# Substitutions at a nanobody interface with a nucleotidyltransferase

The target is a nucleotidyltransferase, or possibly one domain of it. The site is largely helical and combines hydrophobic side chains with a number of acidic ones.

Target sequence: MKRNAKLYISDILEYMERAESHIKSLGFEEFLKEEKTCDAVIRCIEVIGEATKNIPDEIRSKYHFIPWRDMAGMRDKIIHAYFTVDFETVWLVVKEEIPRLKPMIKRVSEDLENELR

Starting nanobody (VHH, 117 residues): QWQLVESGGGLVQAGGSLRLSCTASGFTISDYVMGWYRQTAGNEREWVAFILSDGETIYADSVKGRFTISRDNAKNTVYLQMNSLKPEDTAVYYCAAQRFDSSGRSWGQGTPVTVSS

Co-folded model of the target and the binder:
């Protein structure tokens, strides 16, 4: 259980870093023009959400201040009616939400690393 | 309950100016991404401007240099100063708060703006 949770936490952190890296030097309108970058960021958000769904309830309860439900639903935040992508929200997730969440997830990663030693 | 109330819309001649206001209740605007969207009949709402929690502002290309988003945190109010208005700016303008929980985006009722030629 904790070994599996460590792998999912590692995936979350990796894809948070990838998402930030993809838009690091881009403004929003430049981001919209870069089709491959948009697709790469959307994929990062999907991986973060799927990995979060696999975090055990034991971990979720211990770190209850982390918004696990909101993280698991990240893909849903970016989809409009008729399954069109909300690119404003995609960019804002990377610029606002990921930087806020990443330190919290890093703390979980560090704690799990110490417990599995 | 989160509420957003827009005001300041109306009829204006091309080349003129309007200032829209959006007063929020139930939350502190500086904790969230606030934005303006607009919608013409038969079309999707389109993004106009964001103000990020740290105060950074971002504009759609179609309004850059003409529109300015700002906020007054003491009044819990977001503004959109619209200058050099064009007939193409005619729309219903909506204030939005980006929620990164399961609630998604919160919307105001909208304030109509008509720019006559």
């Amino acid at each position: 259980m904790k070994r599996n949770a460590k792998l999912y936490i590692s995936d979350i952190l990796e894809y948070m870093e990838r998402a930030e890296s993809h838009i690091k030097s881009l403004g929003f309108e430049e981001f919209l023009k870069e089709e491959k970058t948009c697709d790469a960021v959307i994929r990062c958000i999907e991986v973060i959400g799927e990995a979060t769904k696999n975090i055990p309830d034991e971990i979720r309860s211990k770190y209850h201040f982390i918004p696990w439900r909101d993280m698991a639903g990240m893909r849903d935040k970016i989809i409009h009616a008729y399954f069109t992508v909300d690119f404003e929200t995609v960019w804002l997730v990377v610029k606002e939400e990921i930087p806020r969440l990443k330190p919290m997830i890093k703390r979980v990663s560090e704690d799990l690393e110490n417990e599995l030693r | 309950q989160w509420q957003l109330v827009e005001s300041g819309g109306g009829l204006v001649q091309a080349g003129g100016s309007l200032r829209l206001s959006c007063t929020a209740s139930g939350f502190t605007i500086s904790d969230y991404v606030m934005g303006w969207y607009r919608q013409t009949a038969g079309n999707e709402r389109e993004w106009v401007a964001f103000i990020l929690s740290d105060g950074e502002t971002i504009y759609a290309d179609s309004v850059k240099g003409r529109f300015t988003i700002s906020r007054d945190n003491a009044k819990n109010t977001v503004y959109l100063q619209m200058n050099s208005l064009k007939p193409e700016d005619t729309a219903v303008y909506y204030c939005a708060a980006q929620r990164f929980d399961s609630s998604g985006r919160s919307w105001g009722q909208g304030t109509p703006v008509t720019v006559s030629s």

Numbering is sequential along each chain and follows no antibody scheme. In the starting design, all three CDRs reach target Leu92 or the neighbouring Glu96, while framework residues meet target Phe28, Glu29 and Glu88. All structures and effects described here come from computation, and none has been measured experimentally. Each variant is made from, and compared with, the best design so far, called the incumbent.

## 1. F50L

Binder Phe50, in CDR2, rests against target Glu88 and Leu92. Replacing it with leucine is predicted to be harmful, and the starting design remains the incumbent. The variant has no reliably modelled binding mode. Leucine is hydrophobic too, but probably covers this surface less well than an aromatic ring.

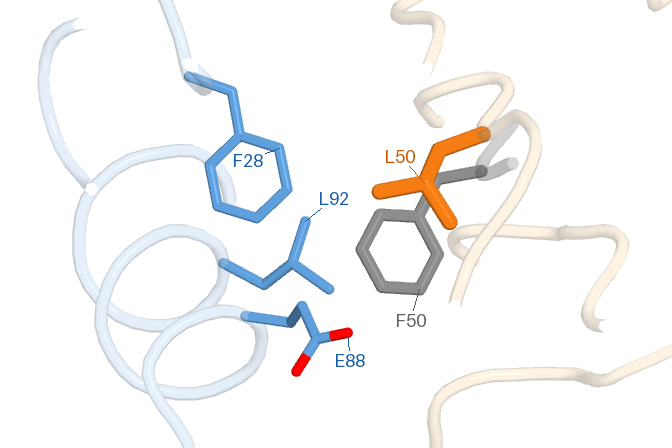
F50L beside target Phe28, Glu88 and Leu92, with the old side chain in gray, the new one in orange and target residues in blue. Dashes in these pictures mark polar contacts in a single prediction; the text follows the consensus of the predictions, so the two can differ.

## 2. S102V

This substitution puts valine in place of CDR3 Ser102, which only grazes target Asp70. It is expected to reduce affinity. The nanobody's placement becomes uncertain, perhaps because a branched, nonpolar group suits this polar edge less well than a small hydroxyl.

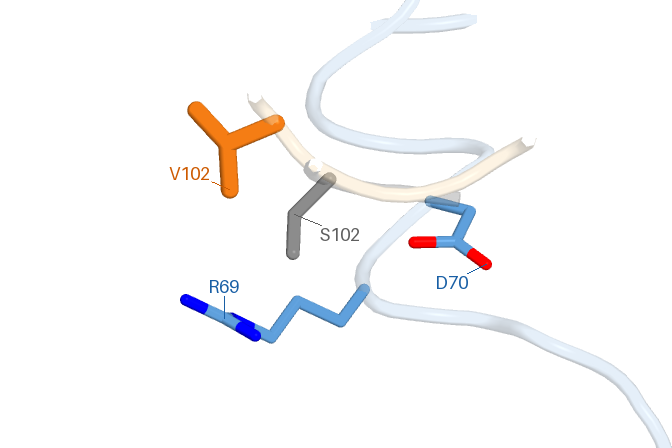
S102V superposed on the incumbent's pose, with target Arg69 and Asp70.

## 3. S102M

The same binder serine, at the margin of target Asp70, becomes a long, flexible methionine. The change is expected to hurt, and no dependable complex emerges. Since methionine is unbranched, added nonpolar bulk or loss of the hydroxyl is a likelier common cause than branching.

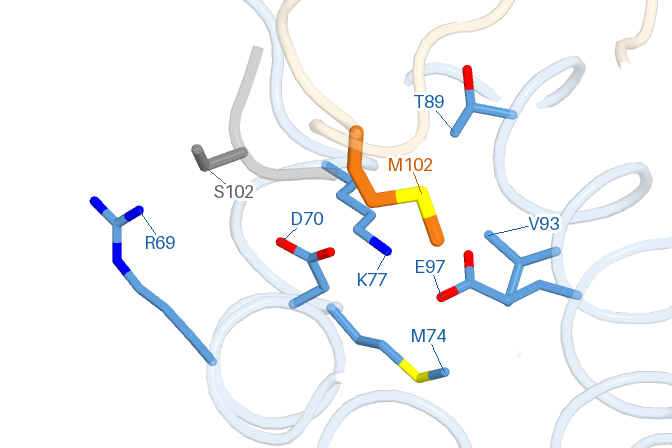
S102M superposed on the incumbent's pose, with target residues including Asp70, Met74 and Lys77.

## 4. F100N

CDR3 Phe100 lies against target Leu92, Val93, Glu96 and Glu97 and forms a backbone hydrogen bond with Lys77. Asparagine here is predicted to be harmful. Its contacts cannot be assigned with confidence, but a small amide presumably cannot replace the ring's broad nonpolar surface.

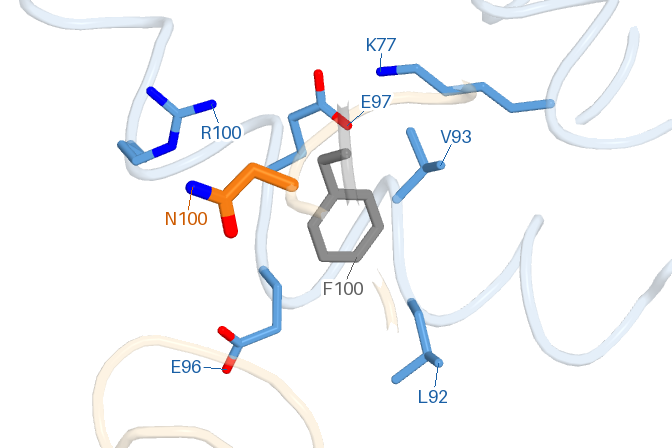
F100N overlaid on the incumbent's pose, near target Lys77, Leu92, Val93, Glu96 and Glu97.

## 5. L52V

In CDR2, Leu52 touches target Glu96. Shortening it to valine is expected to reduce affinity and leaves the binding mode unresolved. Valine branches closer to the backbone, so the position may depend on leucine's shape as well as its hydrophobicity.

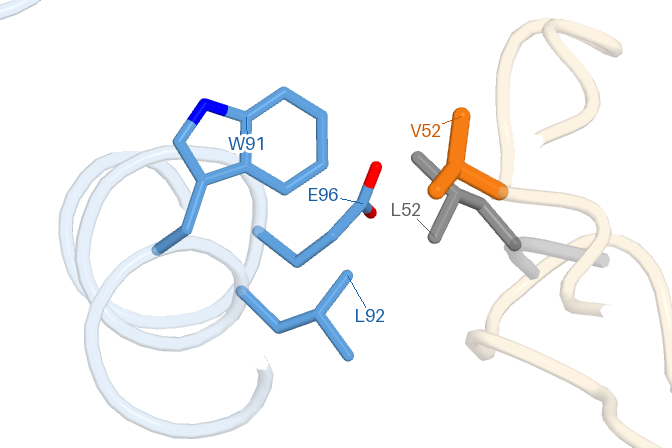
L52V with target Trp91, Leu92 and Glu96.

## 6. L52R

Arginine at binder position 52 puts a positive charge where leucine meets target Glu96. The substitution is expected to hurt. A salt bridge is chemically conceivable, but no trustworthy pose supports one. The long, charged side chain may fit poorly in the space that leucine occupies.

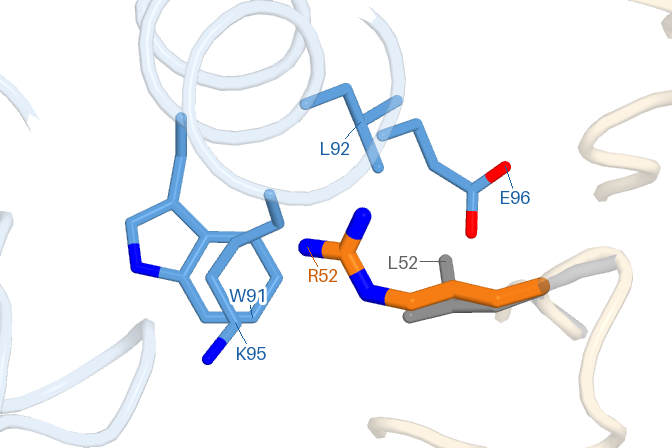
L52R overlaid on the incumbent's pose, with target Trp91, Leu92, Lys95 and Glu96.

## 7. Q98S

Gln98 of CDR3 leans on target Leu92. Exchanging it for serine is predicted to be harmful, and the model no longer settles on a clear arrangement. Serine is probably too short to reach the target leucine.

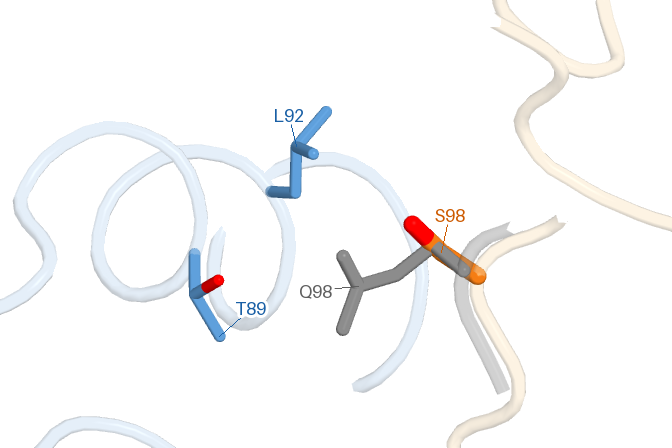
Q98S with target Thr89 and Leu92.

## 8. L52D

Binder Leu52, in contact with target Glu96, becomes aspartate. This variant is expected to reduce affinity and yields no well-defined complex. Losing leucine's nonpolar shape is a plausible cause, possibly compounded by a negative charge beside both target Glu96 and binder Asp54.

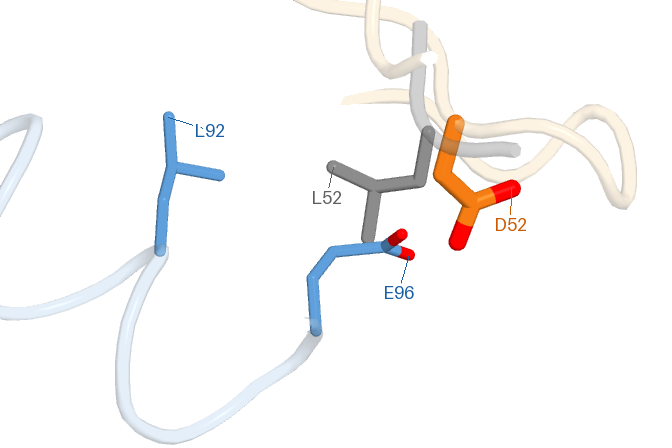
L52D superposed on the incumbent's pose, with target Leu92 and Glu96.

## 9. S53G

CDR2 Ser53 forms a hydrogen bond with target Glu96. Glycine in its place is expected to hurt. The resulting pose is too uncertain to interpret, although glycine removes the hydroxyl and loosens the backbone, and either could unsettle this contact.

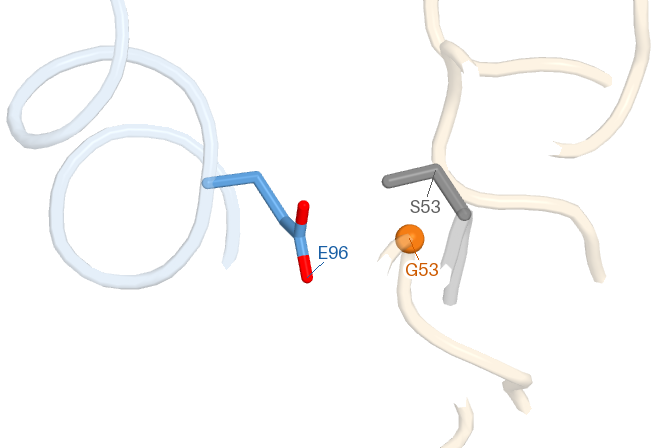
S53G with target Glu96.

## 10. R105Q

Arg105 in CDR3 makes a salt bridge with target Asp86 and a hydrogen bond with Thr89. Substituting glutamine is predicted to be harmful, with no reliable docking geometry. Glutamine can still form hydrogen bonds, so the loss likely reflects its shorter reach and lack of charge.

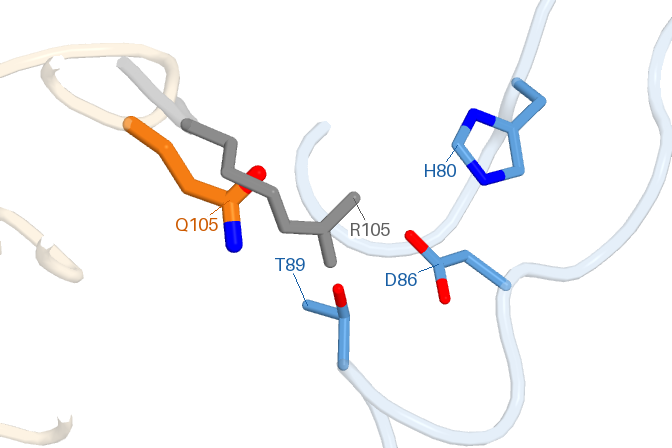
R105Q with target His80, Asp86 and Thr89.

## 11. F100Y

Tyrosine adds a hydroxyl to the ring of binder Phe100, which contacts target Leu92, Val93, Glu96 and Glu97. The addition is expected to reduce affinity, and the interface becomes ill defined. Aromatic character alone appears insufficient: the hydroxyl may crowd the site or be costly to remove from water.

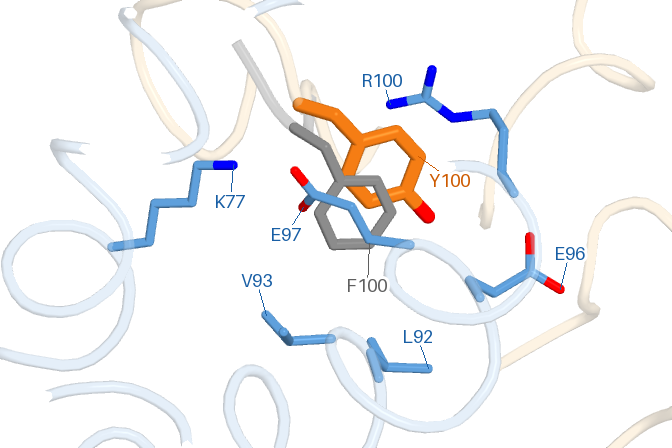
F100Y overlaid on the incumbent's pose, near target Leu92, Val93, Glu96, Glu97 and Arg100.

## 12. L52N

Asparagine, neutral and close to leucine in size, replaces binder Leu52 next to target Glu96. It is expected to hurt and gives no convincing bound arrangement. This suggests that charge repulsion is not the whole explanation for the aspartate result, and that leucine's own fit matters.

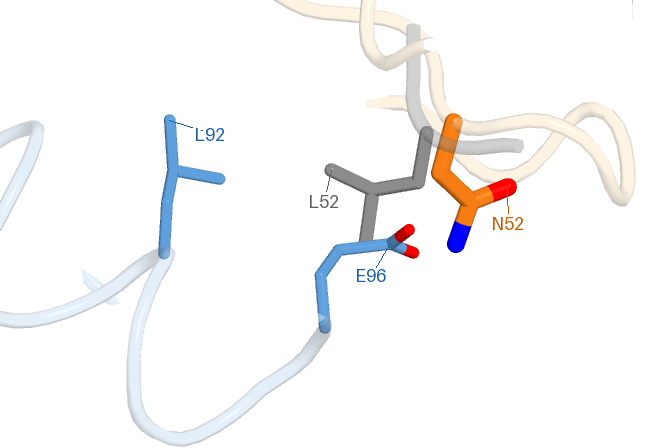
L52N superposed on the incumbent's pose, with target Leu92 and Glu96.

## 13. R105Y

Binder Arg105, the partner of target Asp86 and Thr89, becomes tyrosine. The substitution is predicted to be harmful, so the starting design is still the incumbent. The new contacts are uncertain. As with glutamine, hydrogen-bonding capacity without a positive charge seems inadequate beside the target aspartate.

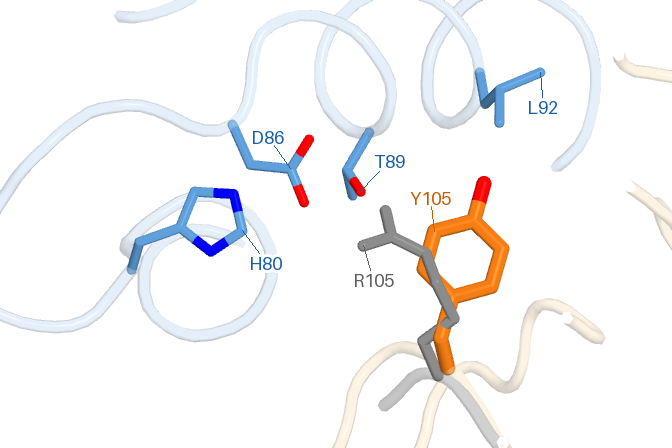
R105Y overlaid on the incumbent's pose, with target His80, Asp86, Thr89 and Leu92.

## 14. Q98H

Histidine replaces CDR3 Gln98, which sits against target Leu92. The change is expected to enhance affinity, and this variant becomes the incumbent.

His98 keeps the contact with target Leu92. Elsewhere, binder Trp47 gains contact with target Glu29, and binder Arg105 adds a salt bridge to target Glu88. The flat, less flexible imidazole may seat the nanobody more favorably, although its own unchanged partner does not explain the gain.

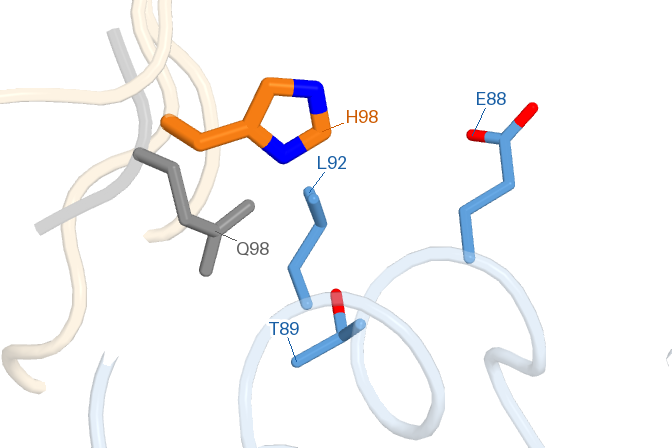
Q98H with target Glu88, Thr89 and Leu92.

## 15. D101V

In the incumbent, which now carries Q98H, CDR3 Asp101 has no consistent contact with the target. Changing it to valine is predicted to be harmful, and it is not retained.

Val101 only brushes target Lys77. Binder Phe100 gains contact with target Asp70 but leaves Leu92, binder Phe50 loses target Phe28, and the salt bridge from binder Glu56 to target Lys95 disappears. These scattered changes suggest that the aspartate acts indirectly, perhaps by supporting the conformation of CDR3.

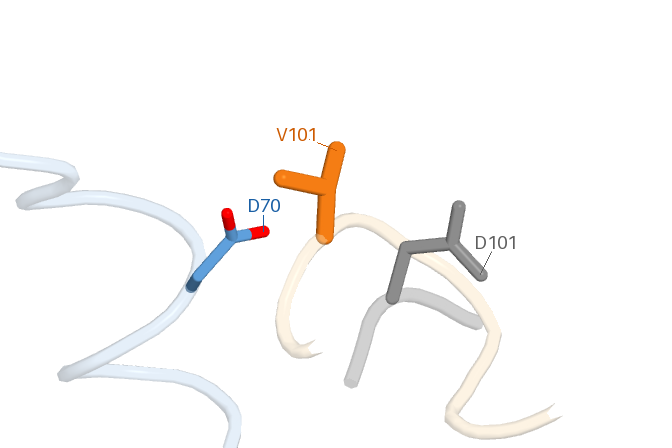
D101V with target Asp70.

## 16. L52I

Binder Leu52 lightly touches target Leu92, Lys95 and Glu96 in the incumbent. Its isomer isoleucine is expected to reduce affinity sharply, and the nanobody can no longer be placed reliably. Such light contacts do not explain so large an effect. As with valine, branching next to the backbone may disturb the fit of CDR2.

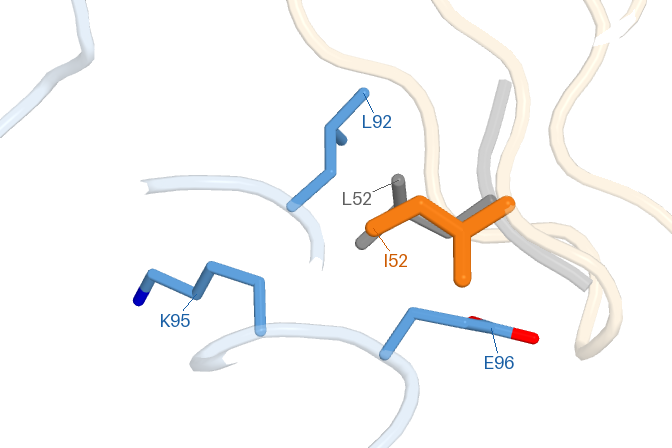
L52I with target Leu92, Lys95 and Glu96.

## 17. F100I

Isoleucine replaces binder Phe100, which still meets target Leu92, Val93, Glu96 and Glu97 and keeps its backbone hydrogen bond with Lys77. The variant is predicted to be very harmful and lacks a credible pose. Together with asparagine and tyrosine, it points to a preference for a flat, wholly nonpolar ring.

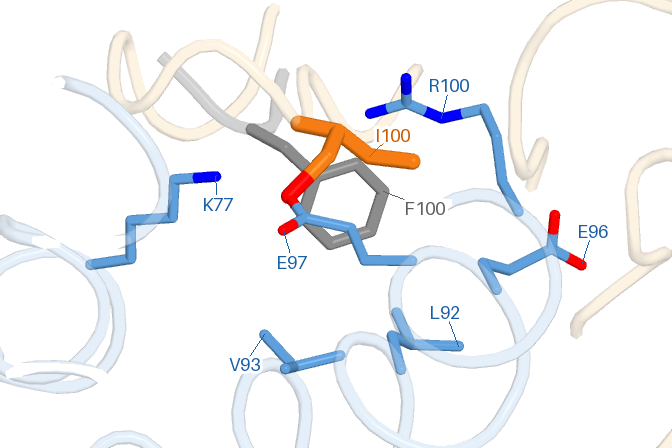
F100I near target Lys77, Leu92, Val93, Glu96 and Glu97.

## 18. L52Y

Tyrosine introduces an aromatic ring where binder Leu52 skims target Leu92, Lys95 and Glu96. It is expected to hurt considerably, leaving the Q98H design as the incumbent. The bound geometry is unresolved. The ring may be too bulky for a position that seems closely matched to leucine.

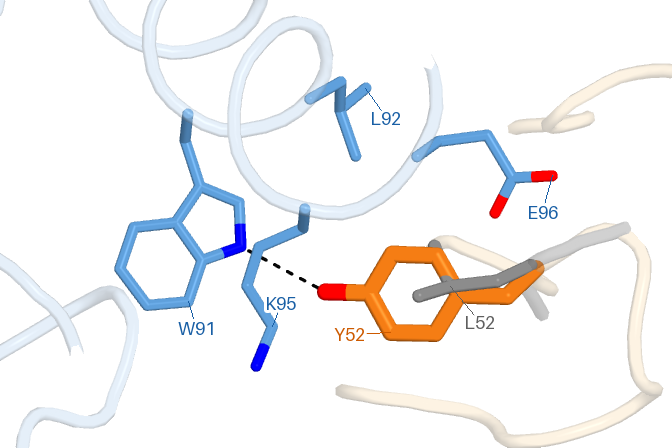
L52Y with target Trp91, Leu92, Lys95 and Glu96.

## 19. F50W

In the incumbent, CDR2 Phe50 contacts target Phe28 and Leu92. Tryptophan here is predicted to be very helpful, and the substitution is carried forward.

Trp50 keeps those partners and also reaches target Glu88 and Trp91. The larger indole probably fills this mostly hydrophobic patch more completely. That reading fits the order at this position, where leucine fares worse than phenylalanine and tryptophan much better.

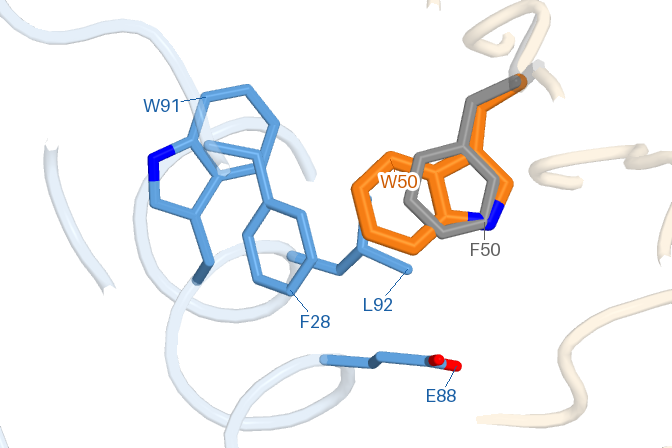
F50W with target Phe28, Glu88, Trp91 and Leu92.

## The resulting design

The best design overall combines Q98H and F50W. Its interface is modelled with confidence, and it is expected to bind much more strongly than the starting design.

Final sequence: QWQLVESGGGLVQAGGSLRLSCTASGFTISDYVMGWYRQTAGNEREWVAWILSDGETIYADSVKGRFTISRDNAKNTVYLQMNSLKPEDTAVYYCAAHRFDSSGRSWGQGTPVTVSS

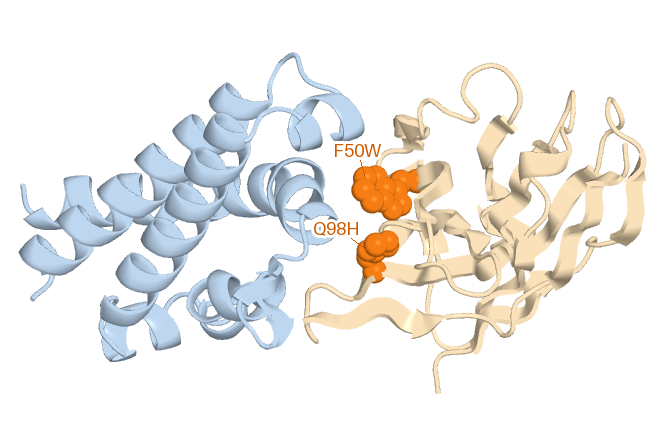
The whole final complex, with the target in pale blue, the binder in pale orange and the side chains introduced by F50W and Q98H as orange spheres.

## What the target wants from a binder

The predictions favor broad coverage of the patch formed by target Phe28, Trp91 and Leu92. Tryptophan is the best residue tried at binder position 50, and histidine the best at position 98, beside target Leu92. Binder Val33, Trp47 and Ile58 also contact this patch, although no variant tests them.

Around the patch, the predictions favor polar partners for the target's acids. Binder Arg105 pairs with target Asp86 and Glu88 and hydrogen-bonds to Thr89, while binder Ser53 hydrogen-bonds to target Glu96. The final model also shows a hydrogen bond from binder Tyr37 to target Glu88 and a salt bridge from binder Glu56 to target Lys95, neither tested directly.

Exact shape appears to matter at binder positions 52 and 100. Leu52, which ends up against target Lys95, is preferred over smaller, larger, polar, charged and even isomeric replacements. Phe100 is preferred over asparagine, tyrosine and isoleucine, although in the final model it retains only its contact with target Glu97 and the backbone hydrogen bond with Lys77.

On the binder, the predictions argue against smaller side chains at positions 50, 53 and 98, a neutral residue at 105, and nonpolar replacements for Asp101 or Ser102, even though these loop residues make little direct contact with the target.